# Mutating a nanobody against a DUF4160 domain-containing protein

The target is a DUF4160 domain-containing protein: MPEISRFYGIVIKMFFKPKEHEPSHIHALYGEYVGIFDLQSMEMTEGDLPKKAQELIKEWLYKNQEELLKMWETQKLRKLPPL

The starting nanobody, numbered sequentially along its chain: EVQLVESGGGVVQPGGSLRLSCAASGFTISNYAMYWYRQAAGIERELIASISFKGIILYVKSVKGRFTISRDNSENTMYLQMNSLRAEDTGLYYCAKRPFSRRGGRYILEERKFYWGQGTLVTVSS

Predicted complex (target, then binder):
Amino acid sequence: MPEISRFYGIVIKMFFKPKEHEPSHIHALYGEYVGIFDLQSMEMTEGDLPKKAQELIKEWLYKNQEELLKMWETQKLRKLPPL
Amino acid sequence: EVQLVESGGGVVQPGGSLRLSCAASGFTISNYAMYWYRQAAGIERELIASISFKGIILYVKSVKGRFTISRDNSENTMYLQMNSLRAEDTGLYYCAKRPFSRRGGRYILEERKFYWGQGTLVTVSS
């Protein structure tokens, strides 16, 4: 599972697309907490991340959405700058 | 223990409407994102709509404005209201859930694939 970025104790990861055509998303981990963020809406679709962590992740997603969508579409994953 | 059962499919003329149901058991639907997919013959399943655990809704372009996703948490059931149906909407419709679970109030990602129902067939023909 490639790490895409890390900031403020938050780890952002992107999986290769599963064969069943999952919606574009990233995983965010913060200590024991986890959340799935949809790349189209930039919202947590399920998970238990604290509100402050969600706000930081959304700020980072806003800055990186276009590149993240390209990485999802091409499956050529790379690290992106931290927040 | 997780089960998803779709219903409400049938044969309808172009321009018609159908309401699909996805009855869930083994988990509380409001704690998870839920998804509608469809599969036409000879084509891979495609996502058509989703609803997040907080009720945020997304549609693909081909159904936006015609389909409405919703859920009734008291019945643990998700719905897809399909209006203005077209021949290209013909296919097998599935509901799906990511392999997340809750233990002690925490979300745990399971190592398995999405959970799927068996599907319900929608045929749009004149």

All structures and binding changes here are computer predictions, not laboratory measurements.

## CDR1 and CDR3 against the target

Would you keep or drop a candidate that mutates the binder's Ala33 to Val? Drop it; predicted binding is far worse than for the starting design, which serves as the reference. Ala33, in CDR1, rests against the target's Thr45, and its backbone hydrogen-bonds to the target's Glu46. With Val, the binder has no reliable placement on the target. A branched side chain may not fit where the chains come this close.

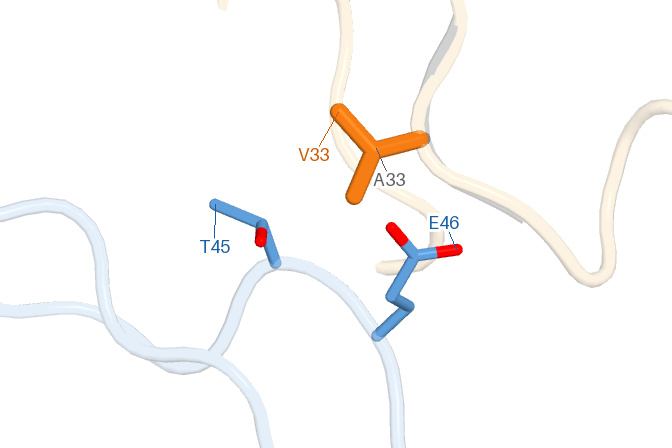
Ala33 to Val, laid onto the reference pose, with the old side chain gray, the new one orange and the target's Thr45 and Glu46 blue. Each close-up shows one of several predicted models, with close polar atoms joined by dashes; the text goes by what most predictions agree on, which may be fewer bonds.

Is the Tyr107 to Phe candidate predicted to be the better binder? No, it is predicted to be worse. Either ring at this CDR3 position lies against the target's Gly47 and Asp48, but with Phe the hydrogen bond from the binder's backbone to Asp48 disappears. The missing hydroxyl does not make that bond itself, so its influence is probably indirect.

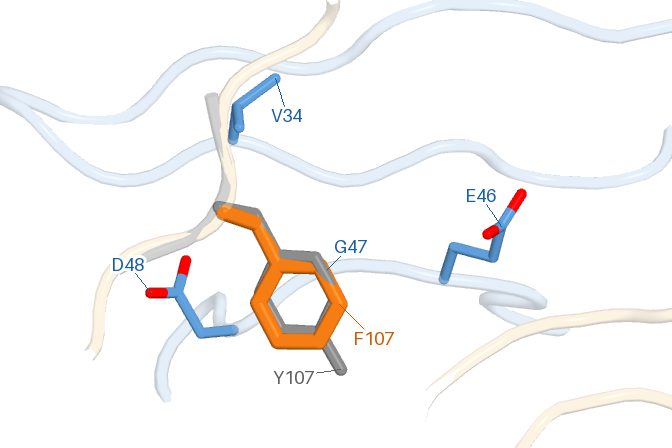
Tyr107 to Phe beside the target's Val34, Glu46, Gly47 and Asp48.

Does mutating Arg106 to Tyr give a better binder than the reference? No, a far poorer one is predicted. Arg106, in CDR3, touches the target's Glu32 and forms a salt bridge with it. Neutral Tyr cannot replace that charge pairing, which may be part of why this candidate has no dependable docked position.

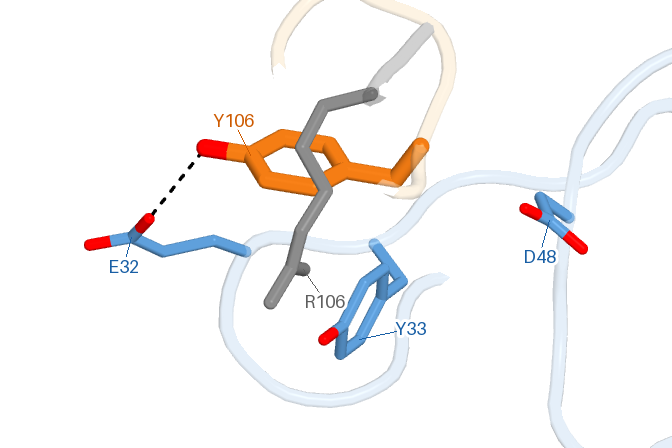
Arg106 to Tyr with the target's Glu32, Tyr33 and Asp48.

Is predicted binding gained or reduced with Tyr35 to Asn? Reduced, and sharply. Tyr35 in CDR1 sits against the target's Pro23, and aromatic rings generally pair well with proline. Small, polar Asn probably cannot cover the same surface, although the resulting complex is too uncertain to show its contacts.

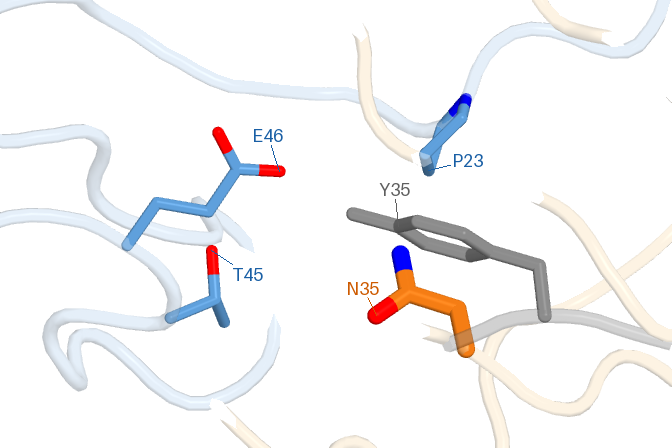
Tyr35 to Asn near the target's Pro23, Thr45 and Glu46.

Should the Tyr32 to Arg candidate bind worse than the reference? Yes, it is expected to. Both residues at this CDR1 position only graze the target's Glu46, but in the candidate Glu46 loses its hydrogen bond with the binder's Ala33 and its salt bridge and packing with the binder's Arg98. The binder's Phe100, Arg106 and Leu109 gain contacts with the target's Gly47, Asp48 and His27, respectively, which apparently do not make up for those losses.

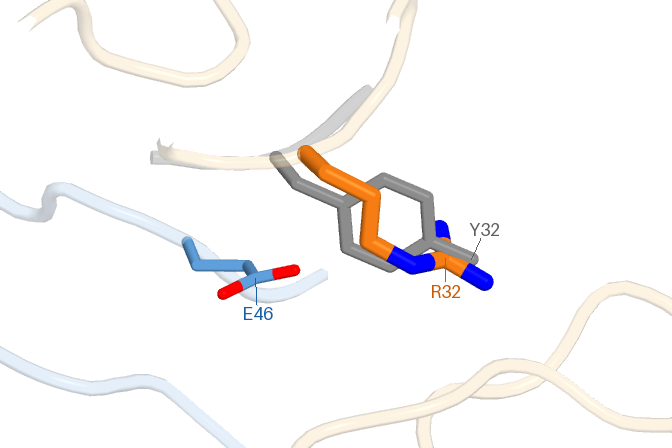
Tyr32 to Arg beside the target's Glu46.

Would you keep or drop Arg106 to Val? Drop it; predicted binding suffers badly. Val is short and uncharged, so it cannot reproduce the salt bridge from Arg106 to the target's Glu32, and no trustworthy complex emerges. Together with Tyr, it suggests that this position needs reach, positive charge or both.

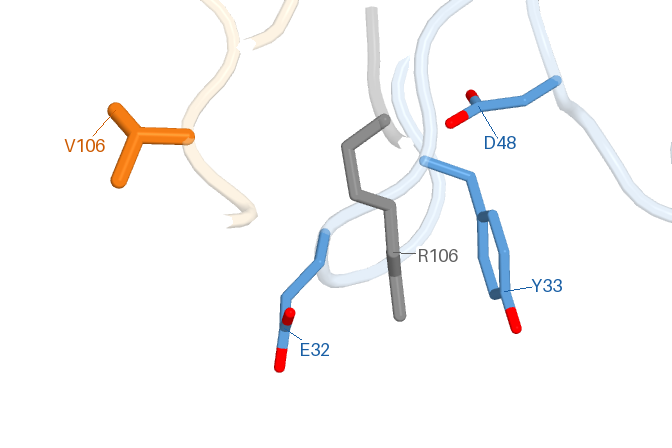
Arg106 to Val, laid onto the reference pose, with the target's Glu32, Tyr33 and Asp48.

Is the Tyr107 to Asn candidate predicted to bind better? No, worse. Asn retains the backbone hydrogen bond and the contact with the target's Asp48, but no longer covers the target's Gly47. A new hydrogen bond between the binder's Lys54 and the target's Gln54 does not rescue it. Tyr may be preferred because it supports both the packing that Phe keeps and the bond that Asn keeps.

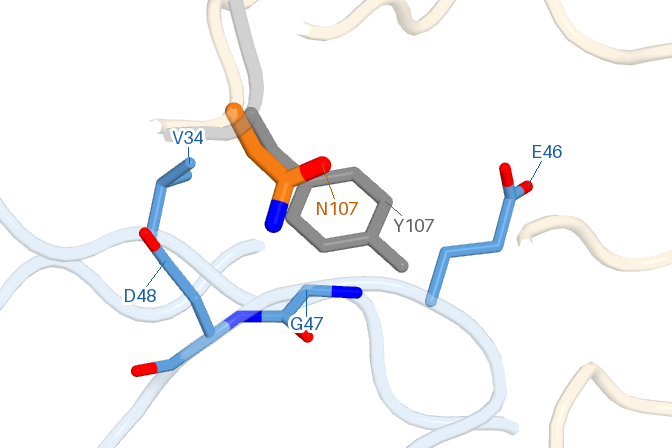
Tyr107 to Asn beside the target's Val34, Glu46, Gly47 and Asp48.

Is the Arg106 to Phe version a better binder than the reference? No, it is modelled as a poorer one. The ring lies against the target's Glu32 and Tyr33, and the binder's Leu109 reaches the target's Val34, but the salt bridge is gone. Added packing seems an incomplete substitute for charge. The contacts do not explain why Phe costs less than the similar Tyr.

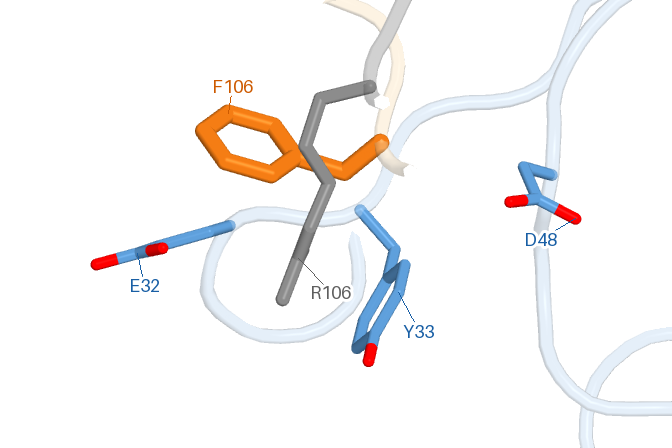
Arg106 to Phe with the target's Glu32, Tyr33 and Asp48.

Is predicted binding gained or reduced with Arg112 to Gly? Gained, and this candidate becomes the reference. Neither residue at this CDR3 position makes lasting contact with the target. Elsewhere, the binder's Arg106 moves its salt bridge from the target's Glu32 to Asp48, and the binder's Leu109 meets the target's His27. Gly may let the loop settle differently, though both new contacts also appear with Tyr32 to Arg and so do not guarantee a gain.

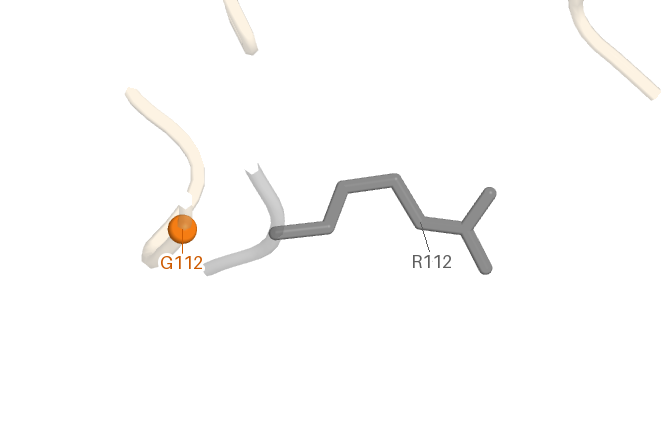
Arg112 to Gly, with no target residue close enough to be drawn.

## Around the target's Thr45 and Glu46

Should mutating Ser52 to Phe weaken binding relative to the reference? No, predicted binding is far better, and Phe52 joins Gly112 in the new reference. In CDR2, Ser52 touches only the target's Thr45, whereas Phe spans Asp38, Glu43 and Thr45. These polar residues still have carbon surfaces that a broad ring can cover. That coverage probably outweighs a lost contact between the binder's Trp116 and the target's Glu20.

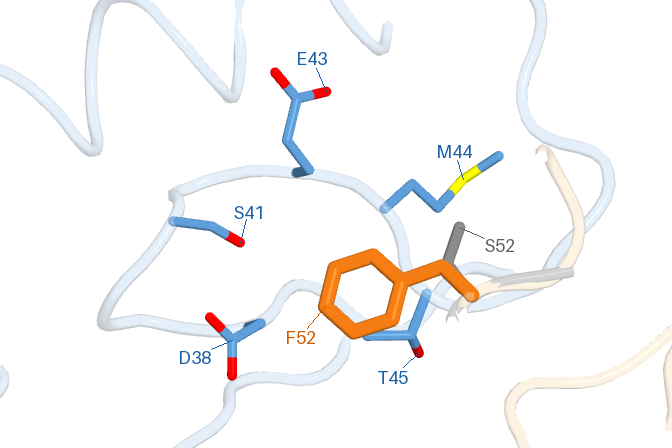
Ser52 to Phe among the target's Asp38, Ser41, Glu43, Met44 and Thr45.

Would you keep or drop Phe100 to Ile? Keep it; predicted binding improves, so the reference now carries Ile100 too. Phe100 in CDR3 lies against the target's Val34, Ile36 and Glu46, while Ile retains only Glu46. The contacts do not explain the gain, though a smaller hydrophobic side chain might sit more comfortably within the loop.

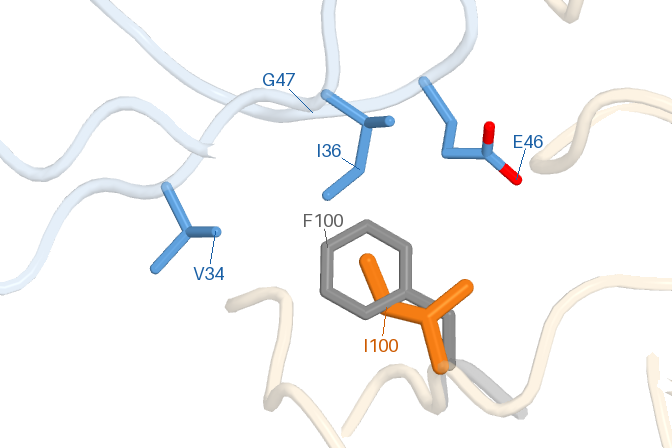
Phe100 to Ile near the target's Val34, Ile36, Glu46 and Gly47.

Is the Phe53 to Gly candidate predicted to be the better binder? No, it is predicted to be far worse. Phe53 in CDR2 covers the target's Met44, Thr45 and Glu46, and its backbone hydrogen-bonds to the backbone of Thr45. Gly keeps that bond but loses the packing, and the binder's Leu109 leaves the target's Val34. The ring therefore seems important, and the flexibility of Gly may add to the cost.

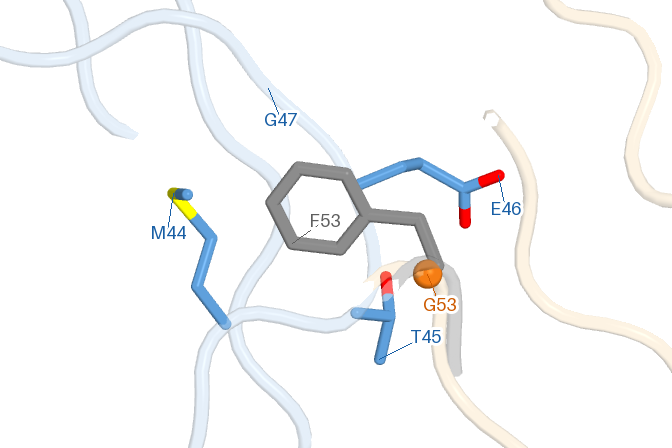
Phe53 to Gly alongside the target's Met44, Thr45, Glu46 and Gly47.

Does Phe52 to Arg make a better binder than the reference? No, the prediction is for a much poorer one. Arg touches only the target's Thr45 and forms no salt bridge with the acidic Asp38 or Glu43 that Phe covers. The binder's Ala33, Ile56 and Tyr107 also lose packing against the target's Thr45, Glu43 and Glu46, respectively, although its Arg106 gains the target's Tyr33. This patch appears to favor a flat ring over an opposite charge.

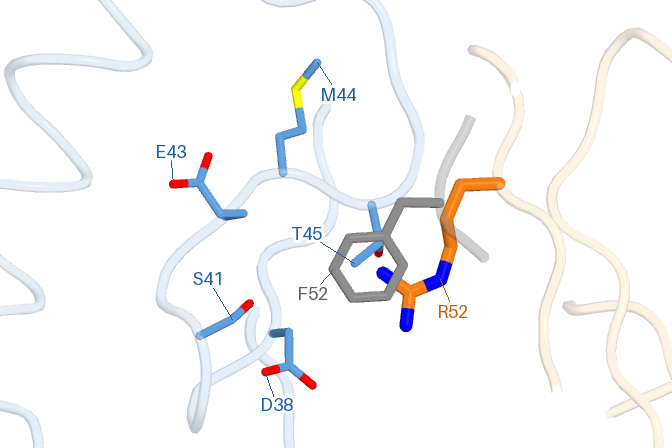
Phe52 to Arg among the target's Asp38, Ser41, Glu43, Met44 and Thr45.

Is predicted binding gained or reduced with Ala33 to Arg? Greatly reduced. Arg keeps the Thr45 contact and the backbone bond to Glu46 on the target, while adding packing against Glu46 and a salt bridge with Asp38. The binder's Arg106 gains contacts too, but its Arg45 and Phe114 separate from the target's His21 and Pro23. Since Val also fares badly here, extra bulk may disturb how the whole nanobody sits.

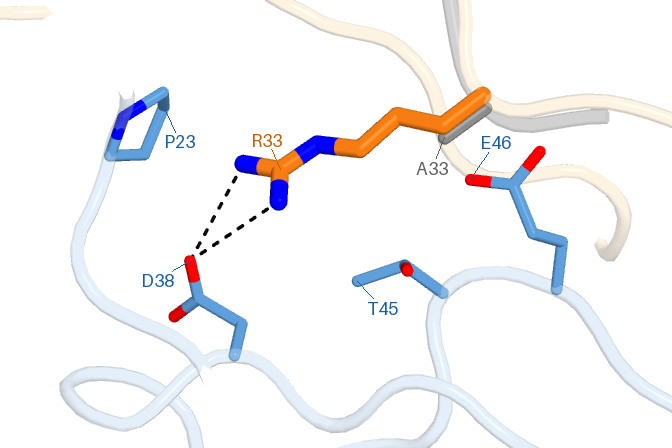
Ala33 to Arg with the target's Pro23, Asp38, Thr45 and Glu46.

Should the Phe52 to Tyr candidate bind worse than the reference? No, it is expected to bind about as well, and the reference keeps Phe. Tyr covers the same target residues, Asp38, Glu43 and Thr45, and adds a hydrogen bond to Ser41, while the binder's Arg106 gains a salt bridge with the target's Asp48. These additions bring no clear benefit, suggesting that the ring does most of the work.

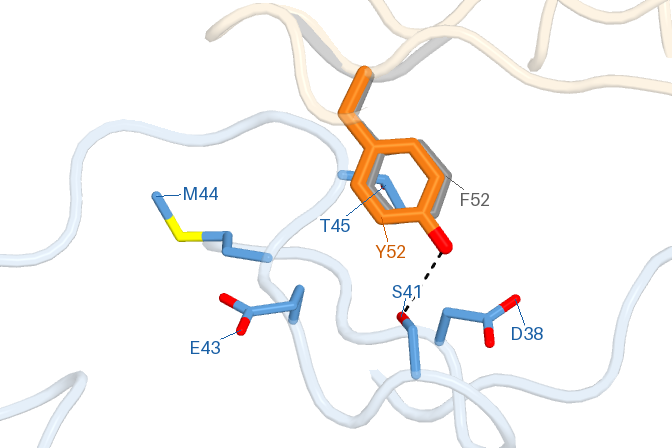
Phe52 to Tyr among the target's Asp38, Ser41, Glu43, Met44 and Thr45.

## The target's Pro23 loop and the wider interface

Would you keep or drop Phe114 to Arg? Drop it; predicted binding falls steeply. Phe114 in CDR3 rests against Glu22 and Pro23 in a target loop. Arg could in principle pair with Glu22, but this candidate cannot be placed with confidence. As with the binder's Tyr35, the likely cost is the removal of an aromatic surface beside the proline.

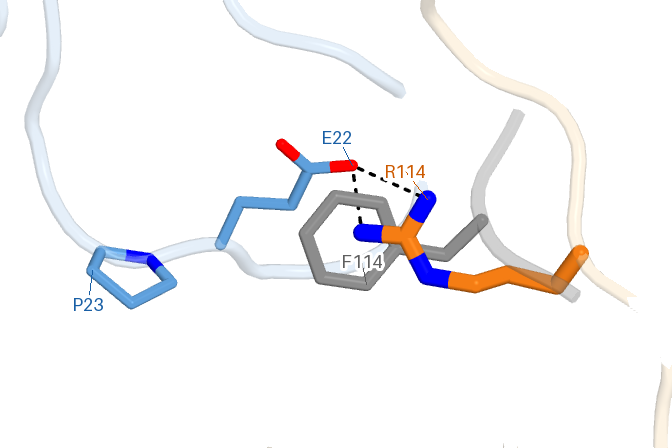
Phe114 to Arg beside the target's Glu22 and Pro23.

The best design overall combines Arg112 to Gly, Ser52 to Phe and Phe100 to Ile. It is predicted to bind far better than the start, with a confidently modelled interface.

Its sequence is: EVQLVESGGGVVQPGGSLRLSCAASGFTISNYAMYWYRQAAGIERELIASIFFKGIILYVKSVKGRFTISRDNSENTMYLQMNSLRAEDTGLYYCAKRPISRRGGRYILEEGKFYWGQGTLVTVSS

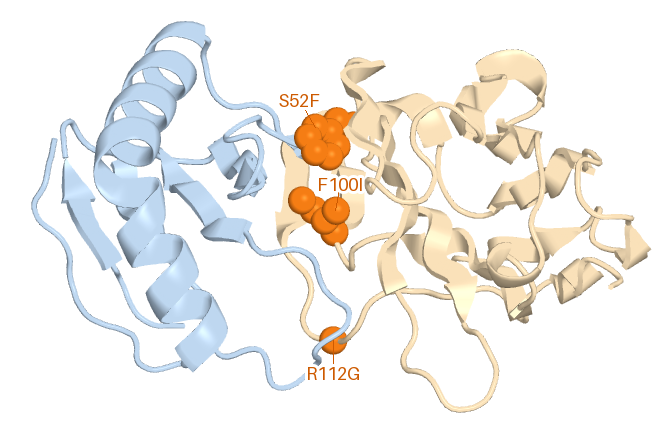
The whole final complex, with the target pale blue, the binder pale orange and the changed side chains as orange spheres.

What does this target want from a binder? The predictions favor aromatic rings at binder positions 52 and 53, covering the target's Asp38 and its stretch from Glu43 to Glu46. Phe and Tyr serve about equally at 52. Nearby, they favor a small Ala at binder position 33 and Tyr at 107, both with backbone hydrogen bonds to the target. The binder's Tyr35 and Phe114 supply further rings against the target's Pro23.

Positive charge is favored at particular sites. The binder's Arg106 pairs with the target's Glu32 or Asp48 and outperforms every replacement tried. The binder's Arg98 pairs with the target's Glu46, though no mutation tests it directly. Elsewhere in CDR3, the predictions prefer Ile to Phe at 100 and Gly to Arg at 112, for reasons the contacts leave open.

They disfavor enlarging Ala33, removing the rings at 35, 52, 53, 107 or 114, and adding Arg simply because the target surface is acidic. Arg lowers predicted binding at binder positions 32, 33, 52 and 114, even where it forms a new salt bridge.